A binder at this site has to cover greasy helical side chains without stranding the charged and polar groups around them, and to deal with a neighbouring loop rich in glycine and glutamate. The target is the phosphocarrier protein HPr from Anatilimnocola, and the binder is a nanobody. All structures and binding effects described here are computed, and none has been measured.

Target sequence: MSETSAQRTVVVANTQGFHARPAHLFVKLAMSYKCKVQIRKGNQVIDGKSILDLLTLGAGNGTQLQLQATGADAEEAVEALAQLVEGGFGELNENGHEPAAN

Starting nanobody: QVQLQESGGGLVQAGGSLRLSCTVSGRLSKNSILGWFRQAAGKGREFVAAMYNVGGDTYHTDSVKGRFTISKDSAKNTMYLQMNSLKPEDTAVYYCAHQERVGDRYRSESYDNWGQGTQVTVSS

Co-folded model of the target and the binder:
Amino acid sequence: MSETSAQRTVVVANTQGFHARPAHLFVKLAMSYKCKVQIRKGNQVIDGKSILDLLTLGAGNGTQLQLQATGADAEEAVEALAQLVEGGFGELNENGHEPAAN
Amino acid sequence: QVQLQESGGGLVQAGGSLRLSCTVSGRLSKNSILGWFRQAAGKGREFVAAMYNVGGDTYHTDSVKGRFTISKDSAKNTMYLQMNSLKPEDTAVYYCAHQERVGDRYRSESYDNWGQGTQVTVSS
């Protein structure tokens, strides 16, 4: 069986970084793909489908991460996850008002 | 290409309820956002609510929190805005919109596709 591998370096774009809400969004998107997803921050590698791992990552604004995926849908997953991170998890406009969290 | 069509608008008394529907034709990417905006006469387009296509996280503007609820039914390819405890200040044309590439969920400029709008009028 052929295994597709993909990776992409991204920079955390939102002011508060990879806190609980972004981590939840990342995990939900990652879990919609069948491939294995990992995130590298320096020497630390964590499971991109584990909310606990993501919360311990400590990735603030400006942190460089390498998204890594292996599996048939790896390229699609990395592209989508990179766009989510680089889009600041929908939080890029810090000067605008943010509605109350649900 | 995604196309959006709103329905369910109308005239309702203050304190009443109304449910708007947004029928989606076409395929939504997993990393996309669906939203509701509204525009009162003589004013700009205002963010009301949004939800992520995957994961289902939702966001509401403060003035509608606790009164309006965004949801979707993937089997019917339809997004909803349930509006309770309606006030005259909620009177506006309501638009559903779609953001194919996630950006600023609150800014209308980040949304790529829009419906035609449906009028909601709340009388006192």

Residues are numbered sequentially along each chain, without an antibody numbering scheme. At the outset, the binder's CDR1 lies near target Leu29, Ser32 and Ala80, its CDR2 near His24 and Leu25, and its CDR3 near Gln83 and the loop around Gly90. Each round modifies the running best, initially this starting design, and is compared with it.

The first round pairs Val54Ile with Asp104Asn, and the predicted consequence for complex formation is a gain. In CDR2, Val54 only grazes target Lys28, Leu29 and Ser32, whereas isoleucine, one carbon larger, rests against Leu29. In CDR3, position 104 stays in light contact with the target loop but sheds a negative charge near its glutamates. Binder Tyr52 and Val102 also pick up target Phe89, and binder Lys30 adds a hydrogen bond to target Ser32. Either substitution could be responsible, and both enter the running best.

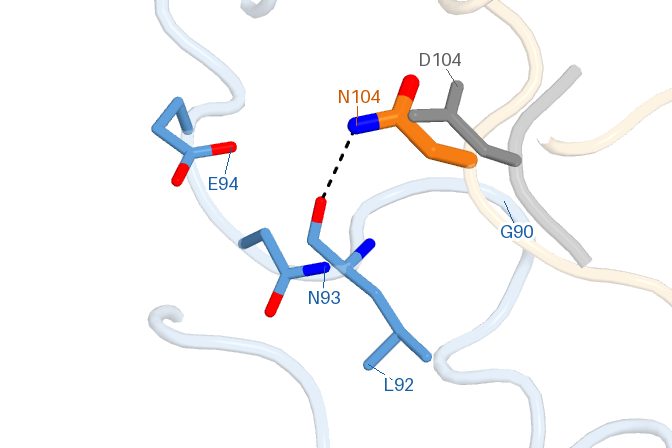
Asp104Asn beside target Gly90, Leu92, Asn93 and Glu94, with the old side chain gray, the new one orange and the target's residues blue. These views use one predicted model apiece and draw its polar contacts as dashes; the text counts only contacts that most of the models share.

If the binder next takes on Asn31Val, its engagement with the target will likely be enhanced. Asn31, in CDR1, touches target Leu29 and hydrogen-bonds to Gln83 and the Ala80 backbone. Valine gives up those bonds and nestles among Leu29, Ala80 and Leu84, a nonpolar patch that presumably suits hydrocarbon better than an amide. CDR3 adjusts too: Val102 trades target Phe89 for Gly87, and Gly103 forms backbone hydrogen bonds with target Glu91 and Leu92. Val31 is carried forward.

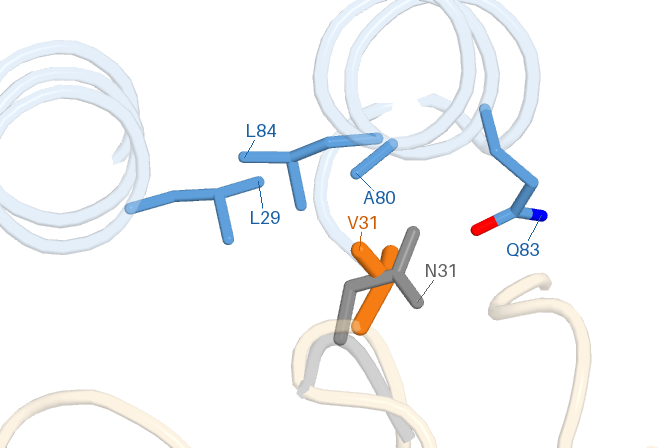
Asn31Val with target Leu29, Ala80, Gln83 and Leu84.

Round three brings Val102His, which is predicted to weaken affinity sharply. Val102, in CDR3, sits against target Leu84 and Gly87 while its backbone hydrogen-bonds to Gln83. With histidine, no reliable binding geometry emerges, so there are no new contacts to read. A larger, polar ring may simply not fit so close to the helix. Valine stays.

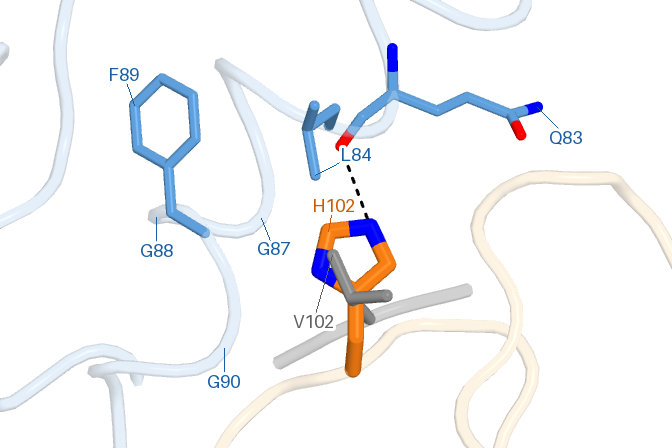
Val102His among target Gln83, Leu84, Gly87 and Phe89.

Per the model, Lys30Glu together with Gly56Phe probably lowers affinity a great deal. Lys30, in CDR1, lies along target Leu29, Ser32 and Tyr33 and hydrogen-bonds to Ser32, including its backbone. Gly56, in CDR2, has no lasting contact. The variant cannot be placed with confidence. Glutamate lacks lysine's reach and donor group, and phenylalanine could strain a glycine turn, so either may be at fault. Both are dropped.

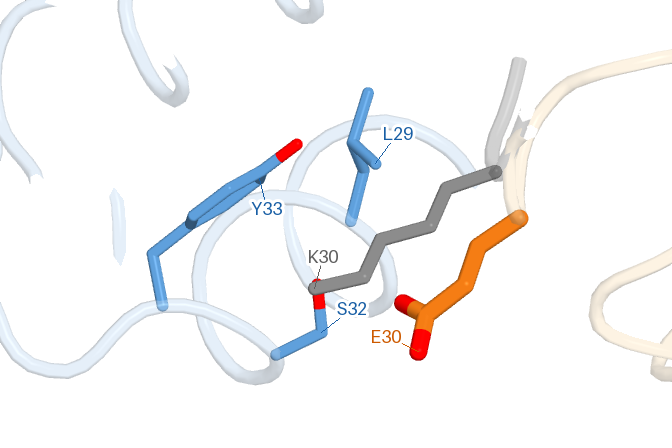
Lys30Glu, laid onto the earlier design's pose, with target Leu29, Ser32 and Tyr33.

In round five, Glu100Gly with Arg101Lys strengthens predicted binding. Both lie in CDR3. Glu100 brushes target Gln83 and glycine loses that touch, while Lys101 leans on Gln83 just as arginine does. These contacts do not explain the gain, though removing an acid or freeing the loop might contribute. The pair joins the running best.

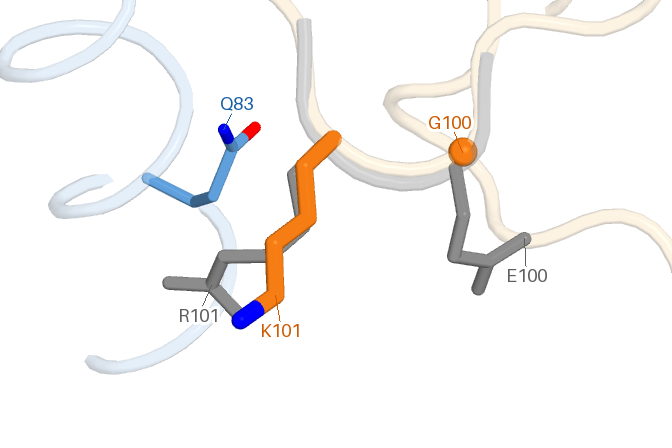
Arg101Lys and Glu100Gly near target Gln83.

Following Asp57Lys, the binder is expected to bind far more weakly. Asp57, in CDR2, hydrogen-bonds to target His24, and the lysine variant finds no dependable pose. Reversing the charge removes an acceptor and brings a cation toward target Arg21, a plausible double cost. Aspartate is retained.

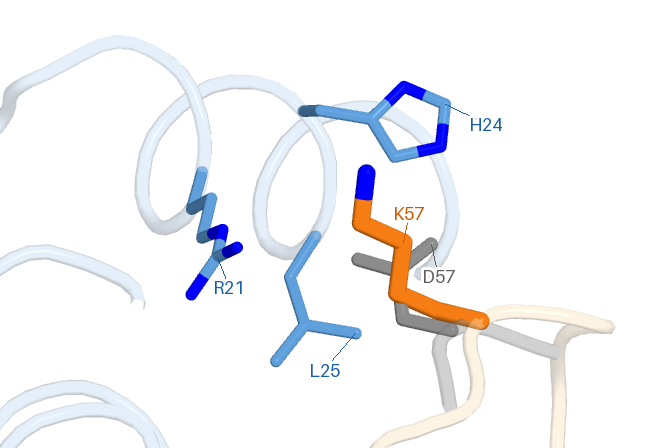
Asp57Lys with target Arg21, His24 and Leu25.

Round seven tries Ile54Asp, and the computed consequence for the complex is a large loss. Ile54 lies against target Lys28 and Leu29, but with aspartate the model settles on no clear arrangement. An acid beside a lysine can look attractive on paper. However, much of a lysine is hydrocarbon, and covering it and a leucine with a carboxylate probably costs too much in lost hydration. Isoleucine remains.

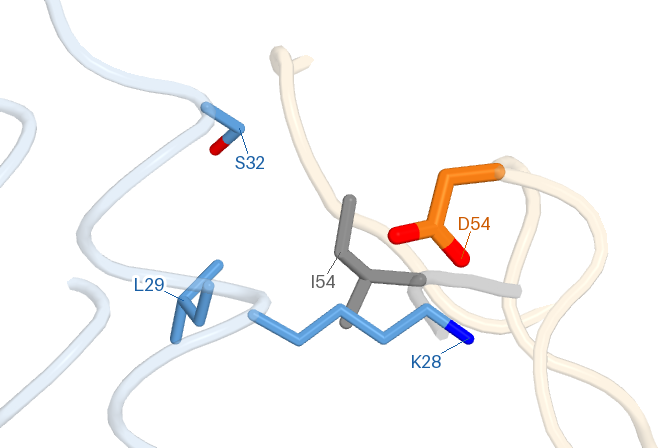
Ile54Asp facing target Lys28, Leu29 and Ser32.

If the binder takes on Asn104Thr, its engagement will likely be impaired. By now Asn104 hydrogen-bonds to the backbone of target Leu92, and threonine makes that bond too, so the contacts leave the loss unexplained. Threonine branches close to the main chain and may suit this bend of CDR3 less well. The running best keeps asparagine.

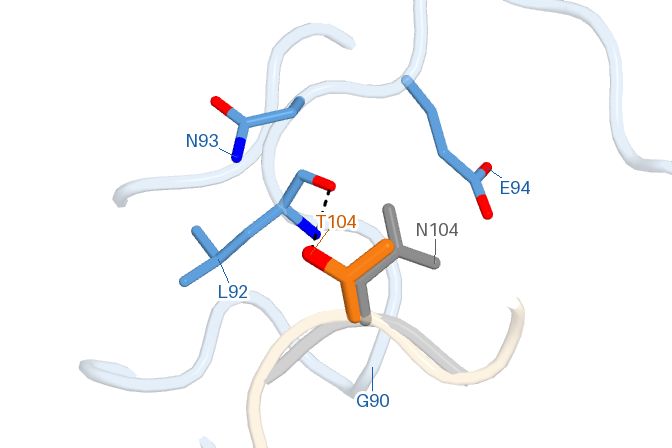
Asn104Thr beside target Gly90, Leu92, Asn93 and Glu94.

Round nine combines Asn53Glu and Gly103Arg, which leave predicted affinity about as it is. Position 53, in CDR2, makes no steady contact as either residue. Arg103 preserves glycine's backbone bonds to target Glu91 and Leu92 and adds contact with Leu92. Meanwhile, binder Val102 loses target Gly87, and binder Arg105 loses a salt bridge to target Glu94. These shifts may offset one another, and neither substitution is adopted here.

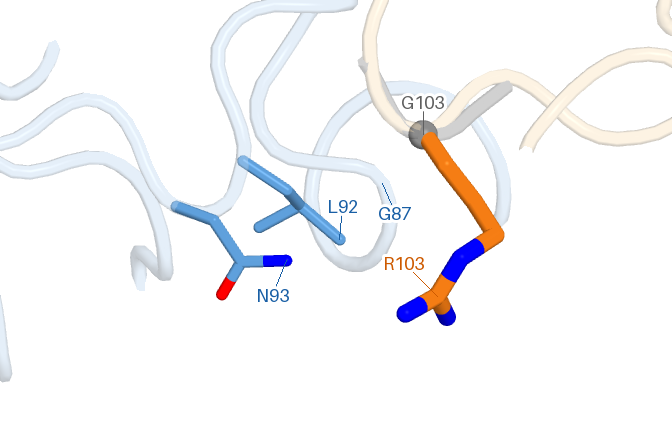
Gly103Arg with target Gly87, Leu92 and Asn93.

Per the model, Lys30Tyr probably lowers affinity severely. The contacts of Lys30 with target Leu29, Ser32 and Tyr33 give way to a complex too uncertain to interpret. Unlike the earlier glutamate, this substitution comes alone, which shows that position 30 is itself sensitive. A rigid ring apparently cannot replace a flexible chain tipped with a hydrogen-bond donor. Lysine stays.

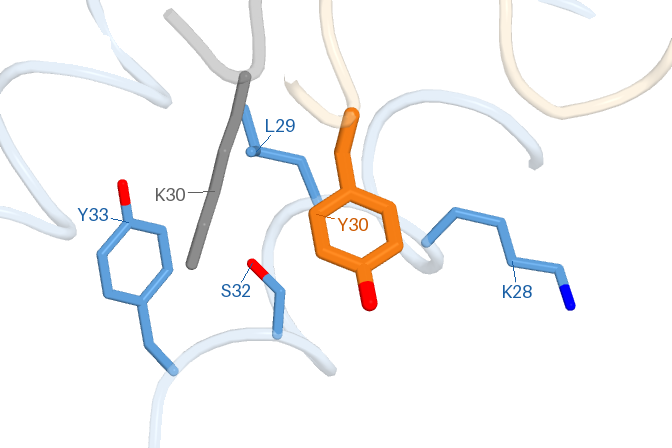
Lys30Tyr, with target Lys28, Leu29, Ser32 and Tyr33.

In round eleven, Tyr52Leu with Gly103Arg greatly weakens predicted binding. Tyr52, in CDR2, spans target Leu25 and Phe89 and hydrogen-bonds to the Phe89 backbone, whereas leucine keeps only Leu25. Arg103 holds its backbone bond to target Leu92 but not to Glu91. Binder Tyr106 leaves target Pro99, and a new salt bridge from binder Arg107 to target Glu98 does not compensate. Since Arg103 is tolerated in round nine, the missing ring and hydroxyl are the likelier cause. Neither change is kept.

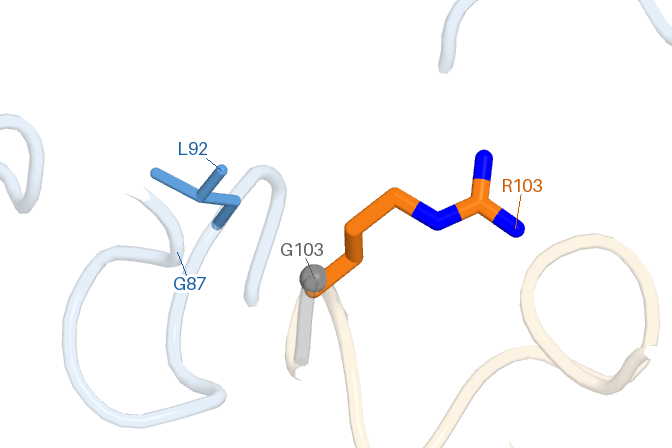
Gly103Arg near target Gly87 and Leu92.

Following Ile54Thr and Tyr59Arg, both in CDR2, the binder is predicted to bind much more weakly. In the running best, Ile54 covers target Lys28 and Leu29, and Tyr59 rests against target Arg21. The variant yields no trustworthy pose. Threonine makes a hydrophobic contact more polar, while arginine sets like charges side by side. The two possible costs cannot be separated, and the pair is discarded.

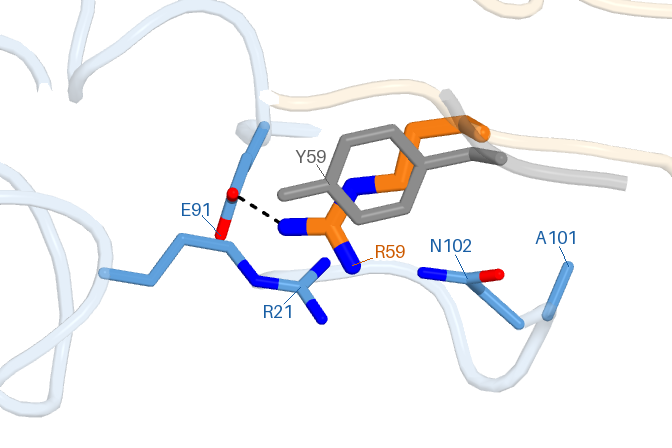
Tyr59Arg with target Arg21, Glu91, Ala101 and Asn102.

Round thirteen makes Ile33Arg, Tyr52Leu and Tyr106Thr together, and the modelled consequence is a heavy loss. Ile33, in CDR1, just reaches target Gly90. Tyr52 bridges target Leu25 and Phe89, and Tyr106, in CDR3, lies against target Glu94, Glu98 and Pro99. With two rings removed and a charge added, no convincing complex forms. Blame cannot be assigned from this round, and none of the three is retained.

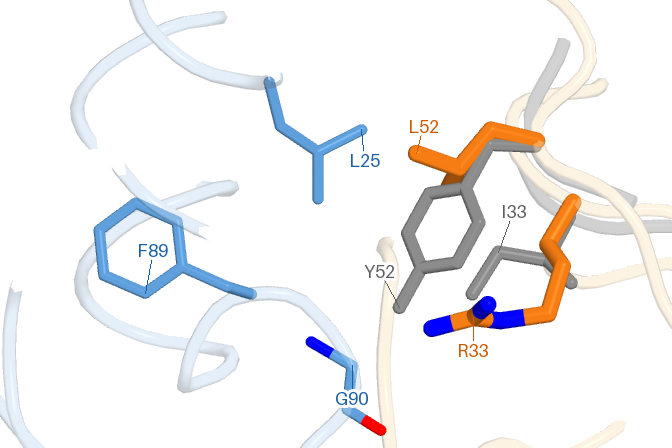
Tyr52Leu and Ile33Arg, laid onto the earlier design's pose, with target Leu25, Phe89 and Gly90.

If the binder takes on Ile33Arg alone, its engagement will likely be severely impaired. Isoleucine's contact with target Gly90 is slight, yet arginine leaves the pose unresolved. A long, charged side chain may crowd the target loop or disturb the binder's own packing. This substitution could by itself account for the previous round, which therefore says little about Tyr106. Ile33 stays.

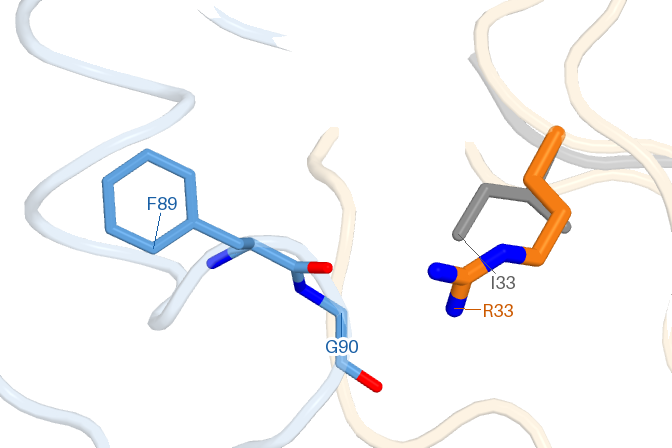
Ile33Arg, laid onto the earlier design's pose, beside target Phe89 and Gly90.

Round fifteen joins Tyr52Arg to Asp57Ser, and together they are predicted to weaken affinity greatly. The changes remove both the ring that links target Leu25 to Phe89 and the carboxylate that bonds to target His24. No credible placement results. Arginine is probably a poor partner for that nonpolar pair, and serine may be too short to replace aspartate, but neither is isolated. Both are set aside.

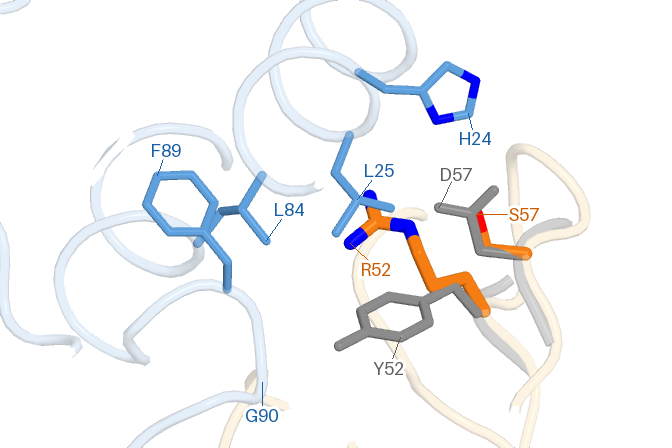
Tyr52Arg and Asp57Ser, laid onto the earlier design's pose, with target His24, Leu25, Phe89 and Gly90.

Per the model, Gly103Arg on its own probably does little to alter affinity. The backbone bonds to target Glu91 and Leu92 persist, and arginine again adds contact with Leu92. This position seems to work mainly through its main chain, so an extra side-chain contact need not bring extra binding. The running best is unchanged.

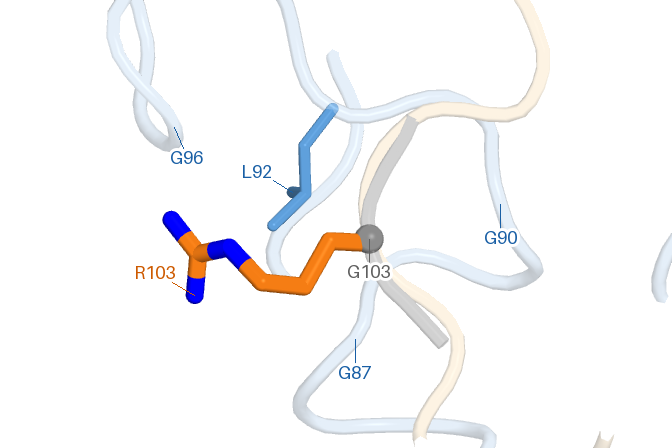
Gly103Arg with target Gly87, Gly90, Leu92 and Gly96.

In round seventeen, the combination of Tyr52Glu, Gly103His and Tyr106Phe weakens predicted binding sharply. It touches the binder's contacts with target Leu25 and Phe89, with the Glu91 and Leu92 backbone, and with Glu94, Glu98 and Pro99, respectively. The model cannot place the variant securely. Glutamate against nonpolar residues is the natural suspect, in keeping with the other replacements of Tyr52, though the accompanying changes are not cleared. All three are dropped.

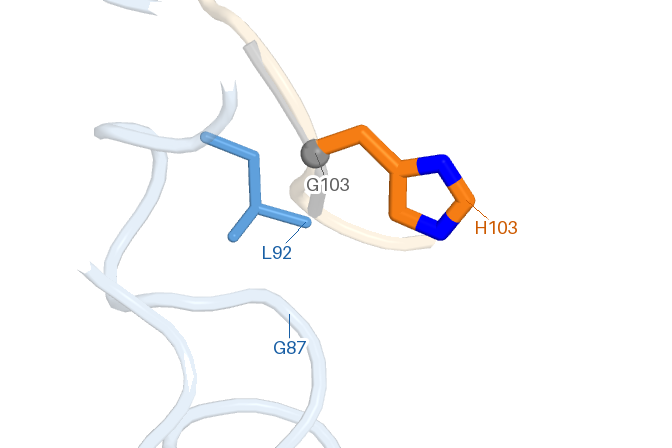
Gly103His beside target Gly87 and Leu92.

Following Val102Ser and Asn104Arg, the binder is expected to bind far more weakly. Val102 contacts target Gly87 and bonds through its backbone to Gln83, while Asn104 bonds to the target Leu92 backbone. The variant has no well-defined pose. Serine gives up nonpolar surface, and arginine is much longer than asparagine. Both positions have already proved sensitive singly, so either could matter, and both keep their residues.

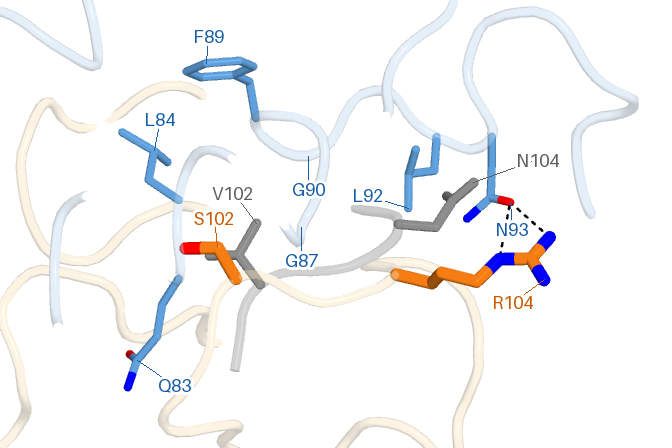
Val102Ser and Asn104Arg, with target Gln83, Leu84, Gly87, Gly90 and Leu92.

Round nineteen combines Ser32Ala, Tyr59Leu and Gly103Arg, and the predicted consequence for complex formation is a gain. Binder position 32, in CDR1, has no persistent contact before or after. Leu59 only skims target Arg21, where tyrosine rests against it. Arg103 keeps the backbone bonds and touches target Leu92. Binder Arg105 gains contact with target Gly90 and Glu91, although it also nears the like-charged Arg21. Because Gly103Arg alone is neutral, the benefit presumably involves one or both of the other substitutions, perhaps in concert with it. All three are carried forward.

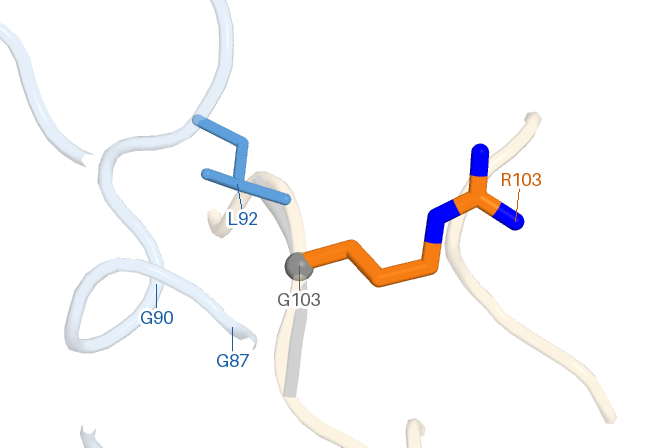
Gly103Arg with target Gly87, Gly90 and Leu92.

This design is the best overall, with a confidently modelled interface and far better predicted binding than the start. It carries Asn31Val, Ser32Ala, Val54Ile, Tyr59Leu, Glu100Gly, Arg101Lys, Gly103Arg and Asp104Asn.

Final nanobody: QVQLQESGGGLVQAGGSLRLSCTVSGRLSKVAILGWFRQAAGKGREFVAAMYNIGGDTLHTDSVKGRFTISKDSAKNTMYLQMNSLKPEDTAVYYCAHQGKVRNRYRSESYDNWGQGTQVTVSS

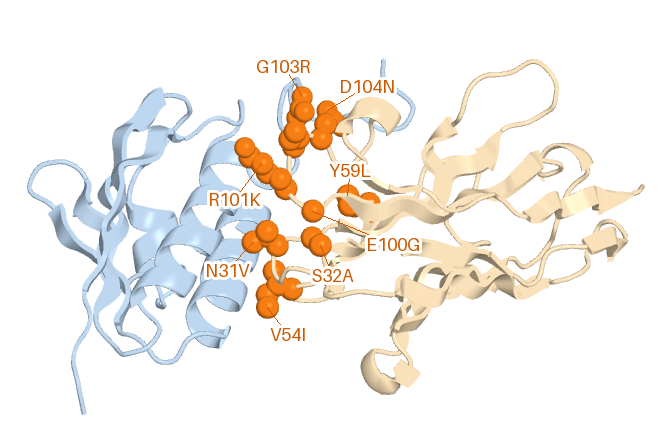
The whole final complex, with the target pale blue, the binder pale orange and the side chains that differ from the start as orange spheres.

Against this target, the predictions favor compact hydrophobic side chains on the helices: binder Val31 at target Leu29 and Ala80, Ile54 at Lys28 and Leu29, and Val102 at Leu84 and Gly87. They also favor residues that combine packing with a hydrogen bond, namely binder Lys30 along target Ser32 and Tyr33, and Tyr52 across target Leu25 and Phe89. Position 57 is best left acidic, and in the final model its aspartate forms a salt bridge with target Arg21.

The target's loop is held largely through its backbone, by binder position 103, which accepts glycine or arginine, and by position 104, where asparagine is preferred. Binder Arg105 pairs with target Glu91 and Glu94, and Tyr106 covers Glu94 and Pro99, though neither is tested alone. The predictions argue against polar or charged replacements at binder positions 54 and 102, a positive charge at 33 or 57, and giving up Lys30 or Tyr52.